Mutational trials of a minibinder against a DUF2493 domain-containing protein

The target was a DUF2493 domain-containing protein from Bacillota.

Target sequence: MKIAIVGSRNINVDNIEKYLPENITEIISGGAKGVDTCAKKYALEKNIKFKEFIPQYNHYRKYAPLKRNIDIIEYSDKILIFWDGKSRGTKFVIEECKKRNADFIVYIK

Starting binder sequence: SSYKEAMKSLLEAGDDMTRNEFLDLAMKTMGEIAVENGRDPKEEEEYDDDDFEENDEDFNMFMAILKAYEEKQKAKQ

Predicted complex (target, then binder):
């Protein structure tokens, strides 16, 4: 299972393992601070394949983070979303997951 | 204004586009408009999706364009 971990830069998650499903083949993140870094550290510690989608600001400018997150949704089998309840960009990701019938879970922190 | 012209052009082009194709075009188009108006946050390399505030007129227009696209696609069904 390719599992994506996305969230706000101000959210840190201790024991990220407790949110993870079994049979992980790859961990995906957006390369930001916060939960993305937590996911990267966990993948390195457990020697799990890790893929990072970096915003392409030269192509999408202000909207590069949204495009990056769409690419994550399309690549991944399941998406874990850590949302502060306020971020409009994270709300956009949640709505795209719904419209695409993606397998996702939202954790409000 | 340029927003009304951009919205009209995007929605016309979107008639023949998948959602992914439309989102790609809309993000590129609206991103260039933000640059032209001096609102591209180039100096902050850590800009990410948690930086869209409630009063962000560019983001509000982007969401309005996406909603209009969705309504047009629904009307074709």

All structures and changes in binding described here were predicted by computation, and none was measured.

In trial 1, the binder mutations M30W, D40Q, E45S and E54Q were predicted to lower affinity greatly relative to the starting design. Trp30 lay against target Tyr63 as methionine had, but Gln40 only grazed target Arg61, against which Asp40 had rested. Binder Met27 also left target Phe92, and binder Glu46 lost its salt bridge to target Lys33. These losses may have outweighed new backbone hydrogen bonds to target Arg88. The starting design was kept.

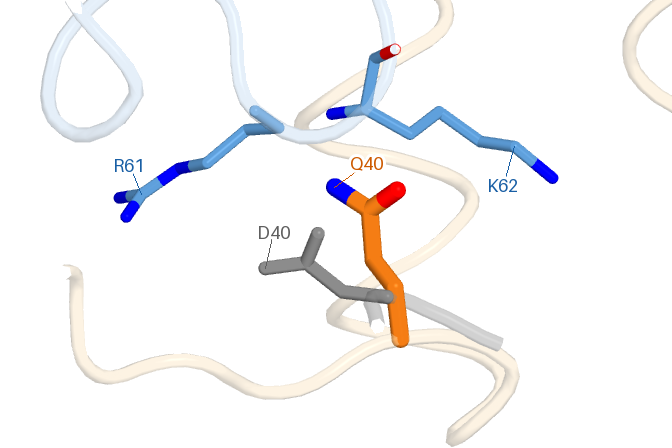
D40Q beside target Arg61 and Lys62, with the old side chain in gray, the new one in orange and target residues in blue. Dashes in these pictures mark polar contacts in a single prediction; the discussion ignores those that don't recur across predictions.

Trial 2, combining R19K, K28I, V35Y and F59D, was flagged for a predicted loss of affinity. Phe59 in helix 3 had leaned on target Leu66 and Arg88, whereas aspartate made polar bonds to target Lys62 and Tyr63. The other mutated positions kept their main partners, so the missing aromatic surface was a plausible cause. The mutations were discarded.

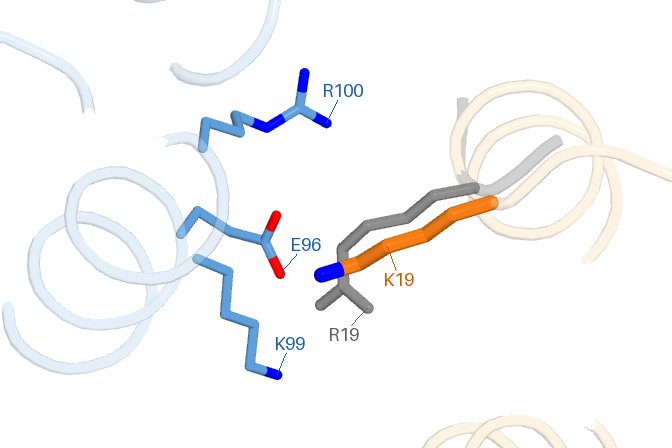
R19K with target Glu96, Lys99 and Arg100.

In trial 3, the variant with M27F, K28Q, D49A and E53G looked, in the model, like a better binder than the starting design. Met27 in helix 2 had touched target Tyr63, Leu66, Lys67 and Phe92. Phenylalanine also reached target Tyr60 and Ile70, suggesting that a broad ring filled this largely hydrophobic patch better. In the loop, Ala49 gave up a hydrogen bond to target Asn69 but kept the backbone pairing with Gly89 and added a backbone bond to Ser87. Binder Gln28 and Gly53 preserved the earlier contacts. No mutation could be credited alone, and all four were carried forward.

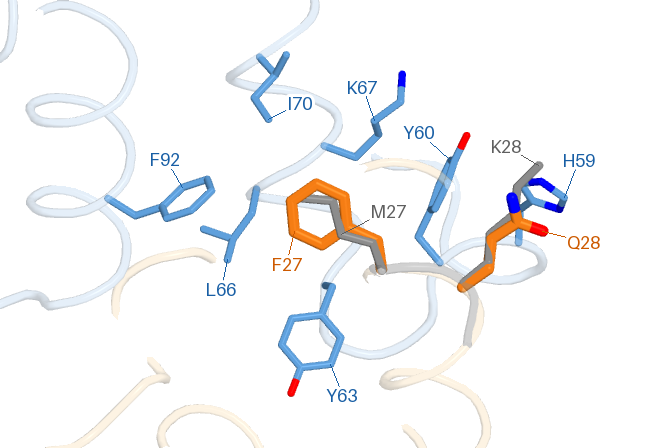
M27F and K28Q with target Tyr60, Tyr63, Leu66, Lys67, Ile70 and Phe92.

After F27H and F59Y in trial 4, the binder was expected to bind far more loosely than the best design so far. The smaller, more polar His27 no longer reached target Tyr63, Ile70 or Phe92. Tyr59 kept the contacts of phenylalanine and added a hydrogen bond to the backbone of target Arg88, which apparently did not compensate. Neither mutation was kept.

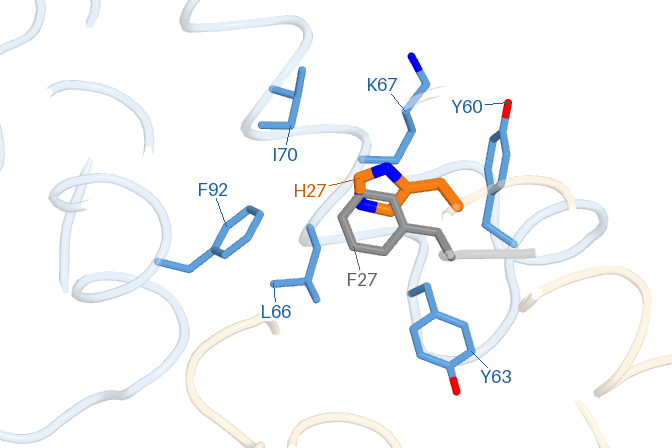
F27H with target Tyr60, Tyr63, Leu66, Lys67, Ile70 and Phe92.

For R19Y, N20D, F27M and E43N in trial 5, the predicted direction of binding was downward. Met27 retained only target Tyr63 and Lys67 from the patch that the ring had covered. Tyr19 replaced a salt bridge to target Glu96 with hydrogen bonding and packing, while Asp20 paired with target Arg100 but brought negative charge near target Glu74. Any of these could have contributed, and the set was dropped.

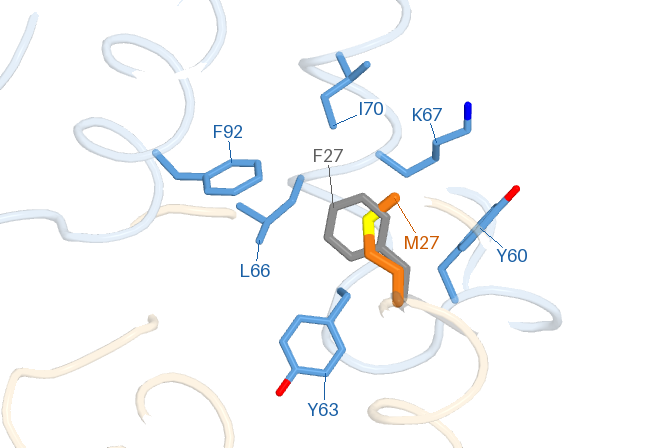
F27M with target Tyr60, Tyr63, Leu66, Lys67, Ile70 and Phe92.

In trial 6, D40F, E46K, D51S and N60S were computed to leave affinity about the same. The three loop mutations removed salt bridges to target Arg61, Lys33 and Arg9, respectively. Lys46 settled against target Tyr57, and Ser60 maintained the hydrogen bond to target Arg88. The lost charge pairs may have been worth little, or new packing may have offset them. The best design so far was retained.

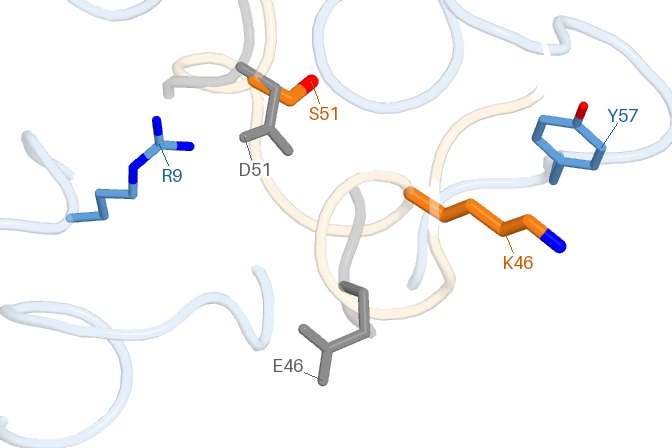
E46K and D51S near target Arg9 and Tyr57, with the old binder laid onto the new pose.

Trial 7, with F27V and M63W, drew a flag for a large predicted loss of affinity. The short, branched Val27 fell away from target Leu66, Ile70 and Phe92. Trp63 extended the contact at target Phe92 to Lys91 and Glu95, but added bulk on helix 3 seemed no substitute for the ring on helix 2. Both were discarded.

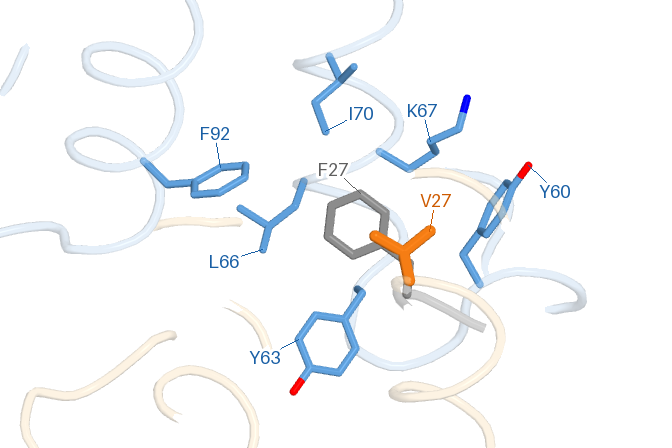
F27V with target Tyr60, Tyr63, Leu66, Lys67, Ile70 and Phe92.

The N20T and E43N variant of trial 8 was modelled as a better binder than the best design so far. Thr20 in helix 2 preserved the hydrogen bonds of asparagine to target Glu74 and Arg100 and also nestled against Glu74, as suits a side chain bearing both a hydroxyl and a methyl group. Loop position 43 went from no lasting contact to a glancing one with target Tyr57. The contacts pointed toward Thr20, although its effect was not isolated. Both mutations were carried forward.

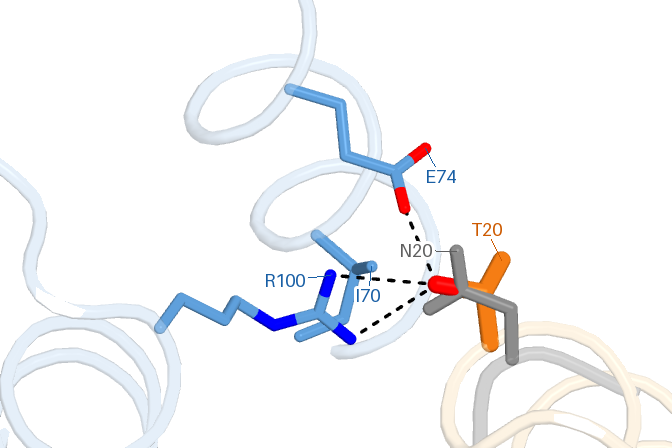
N20T with target Ile70, Glu74 and Arg100.

With D40E and P41K in trial 9, the binder was predicted to hold the target more loosely. Asp40 had formed a salt bridge with target Arg61, and Pro41 had sat against target Tyr57 and Lys62. Neither replacement made a persistent contact, perhaps because losing the rigid proline loosened the loop. The pair was not adopted.

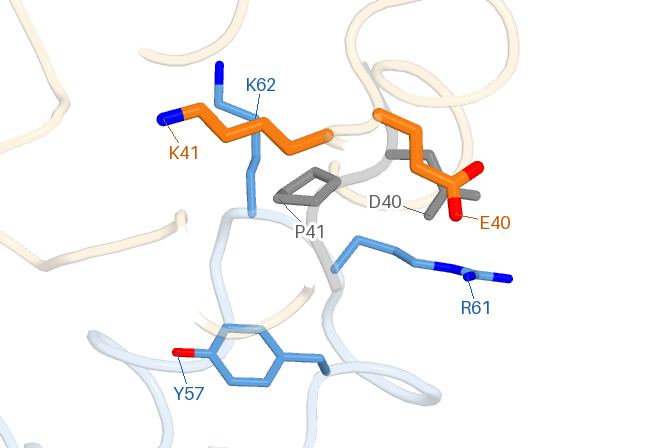
P41K and D40E with target Tyr57, Arg61 and Lys62.

In trial 10, S2I and E44I moved predicted binding downward. Position 2 in helix 1 made no lasting target contact in either form. Glu44 had lain along target Pro55 and Tyr57, with a backbone hydrogen bond to Tyr57 and a salt bridge to Arg68. Isoleucine touched target Tyr57, Arg61 and Lys62 but made neither polar bond, which probably accounted for the decline. Both mutations were dropped.

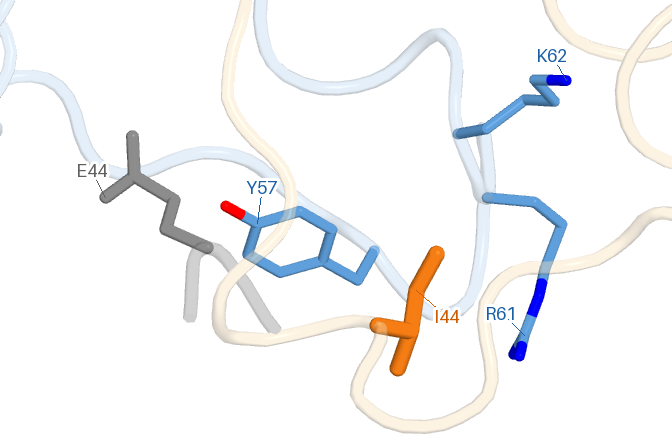
E44I near target Tyr57, Arg61 and Lys62, with the old binder laid onto the new pose.

In trial 11, D24F, Q28D, G31K and K42I were predicted to lower affinity sharply. Phe24 met target Lys67 and Ile70 but lacked the hydrogen bond that aspartate had made to Tyr60. Asp28 also left target Tyr60, bonding to His59 instead. Although binder Lys31 and Ile42 gained packing, binder Glu32 lost its salt bridge to target Arg61. Helix 2 may have been less well seated, and the set was discarded.

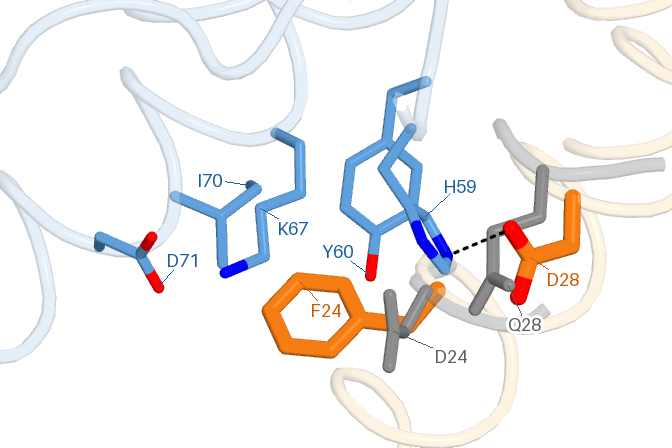
D24F and Q28D with target His59, Tyr60, Lys67, Ile70 and Asp71.

Trial 12, comprising E44Y, A49K, E54N and F59L, was flagged for a computed drop in affinity. Tyr44 lacked the salt bridge to target Arg68, Lys49 lost the backbone pairing with target Gly89, and Leu59 no longer reached target Leu66. Making the loop less acidic may also have suited this basic surface poorly. None was carried forward.

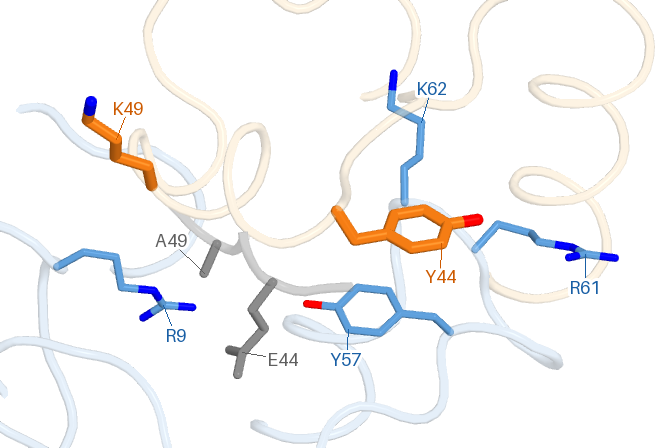
E44Y and A49K near target Arg9, Tyr57, Arg61 and Lys62, with the old binder laid onto the new pose.

In trial 13, the Q28N and P41N variant appeared in the prediction to be a worse binder than the best design so far. The shorter Asn28 exchanged packing against target Tyr60 for a hydrogen bond to the backbone of target His59. Asn41 lost the contacts of proline with target Tyr57 and Lys62, echoing trial 9. The new bond seemed insufficient to repay the lost packing, and neither mutation was kept.

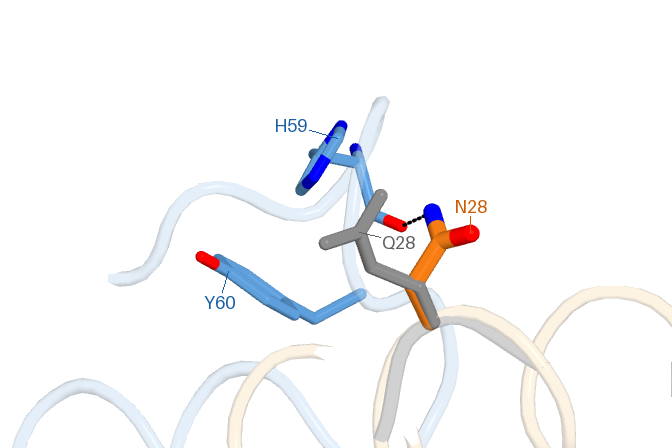
Q28N with target His59 and Tyr60.

After D24N, N43A, E44Y and E54T in trial 14, much looser binding was expected. Despite its similar shape to aspartate, Asn24 lost target Tyr60 and kept only Lys67. Tyr44 shifted to target Arg61 and Lys62, giving up the bonds to Tyr57 and Arg68. Binder positions 43 and 54 had made only faint contacts, so the mutations at 24 and 44 were the likelier causes. The variant was set aside.

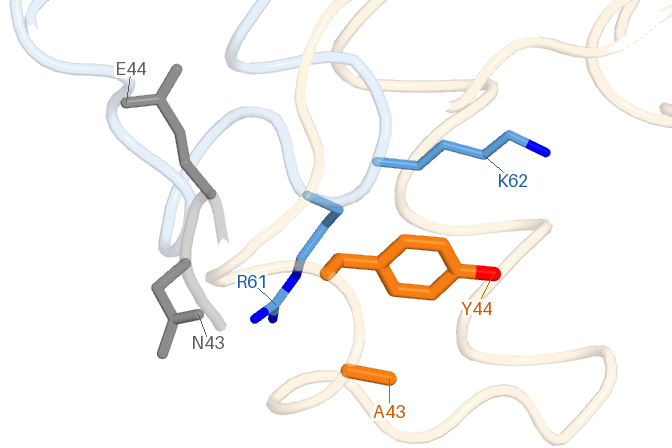
E44Y and N43A near target Arg61 and Lys62, with the old binder laid onto the new pose.

For F27Y, Q28H, K42M and F59Y in trial 15, modelled binding went steeply downward. Tyr27 still covered the hydrophobic patch, though its hydroxyl may have been costly to bury. His28 moved from target Tyr60 to His59, and Tyr59 lost target Leu66. Met42 removed a positive charge near target Arg61, which in principle should have helped. The contacts did not fully explain the size of the loss, and the set was dropped.

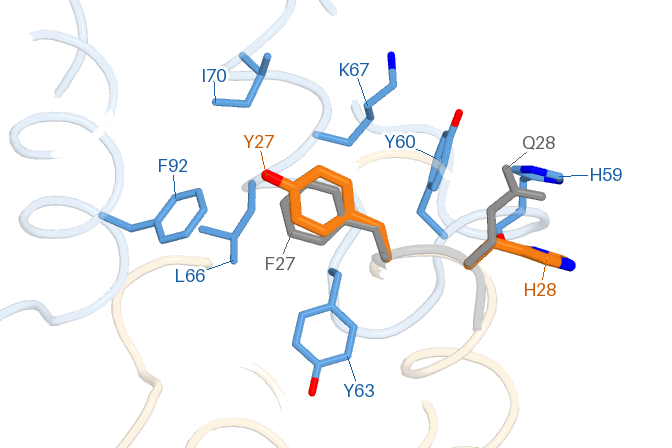
F27Y and Q28H with target His59, Tyr60, Tyr63, Leu66 and Phe92.

In trial 16, T20K, P41D, E44W and D56Y were computed to reduce affinity greatly. Lys20 formed a salt bridge with target Glu74 but, unlike threonine, did not also bond to Arg100. Asp41 disengaged from the target, while Trp44 and Tyr56 lost salt bridges to target Arg68 and Lys62, respectively. Aromatic contact seemed a poor exchange for these charge pairs. None was retained.

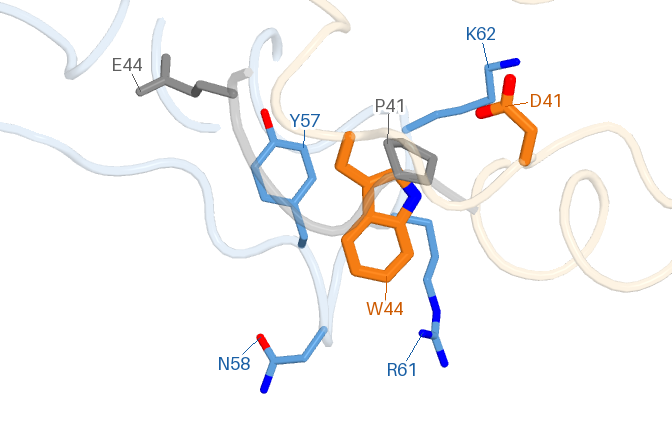
E44W and P41D near target Tyr57, Asn58, Arg61 and Lys62, with the old binder laid onto the new pose.

Trial 17, pairing R19K with E70D, was flagged for a large predicted fall in affinity. Both positions kept their salt bridges, to target Glu96 and Lys99, respectively. However, Lys19 lost the packing of arginine against target Lys99, and Asp70 lay near the like-charged target Glu96. Binder Thr20 also lost target Arg100, and binder Phe27 lost target Phe92. Side-chain shape and reach thus appeared to matter beyond charge. Both mutations were discarded.

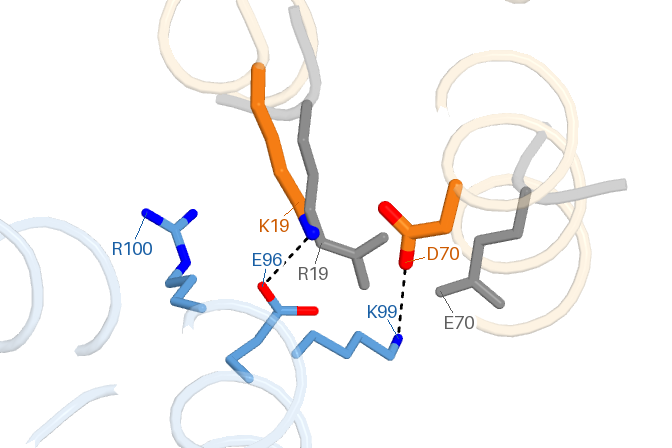
R19K and E70D with target Glu96, Lys99 and Arg100.

The F27Y and N60E variant of trial 18 looked, as modelled, like a weaker binder than the best design so far. Tyr27 kept most contacts of phenylalanine but lost target Phe92, and binder Asp24 parted from target Lys67. Glu60 turned a hydrogen bond with target Arg88 into a salt bridge, apparently without making up the difference. The pair was not adopted.

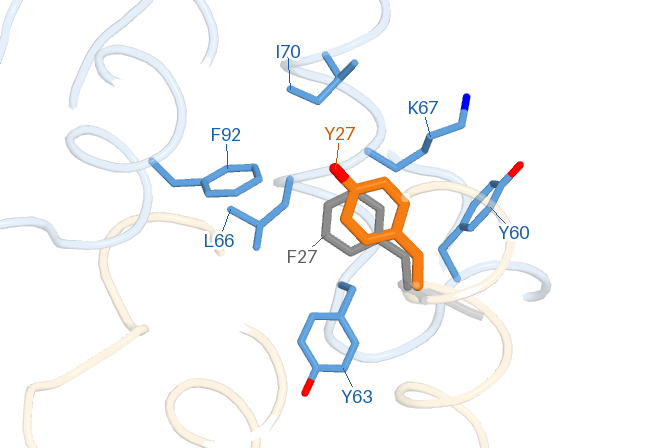
F27Y with target Tyr60, Tyr63, Leu66, Lys67, Ile70 and Phe92.

The best design overall came from trial 8 and carried N20T, M27F, K28Q, E43N, D49A and E53G. It was predicted to bind far better than the starting design, and its interface was modelled with confidence.

Final binder sequence: SSYKEAMKSLLEAGDDMTRTEFLDLAFQTMGEIAVENGRDPKNEEEYDADDFGENDEDFNMFMAILKAYEEKQKAKQ

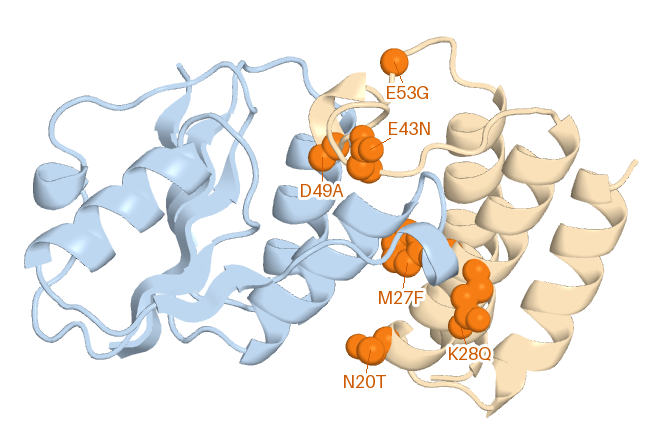
The final complex, with the target in pale blue, the binder in pale orange and side chains that differ from the start as orange spheres.

Overall, the predictions favored a hydrophobic center bordered by well-matched polar groups, although every trial combined mutations and individual preferences remained inferences. Phenylalanine was favored at binder position 27, against target Tyr60, Tyr63, Leu66, Lys67 and Phe92, with binder Phe52, Phe59 and Phe62 sharing that patch. On helix 2, the favored design used Asp24 and Gln28 to hold target Tyr60, and the small, polar Thr20 to bridge target Glu74 and Arg100. The long, charged Arg19 and Glu70 of the binder paired with target Glu96 and Lys99. In the loop, the predictions favored a rigid Pro41, an acidic Glu44 facing target Arg68, and a small residue at 49 whose backbone could pair with target Gly89.

The predictions disfavored variants with smaller or more polar residues at binder position 27, replacements of Asp24, Pro41 or Phe59, or hydrophobic and aromatic residues at 44. Some loop salt bridges could be traded for other contacts with little predicted effect, whereas conserving charge at positions 19 and 70 was not enough to conserve predicted affinity.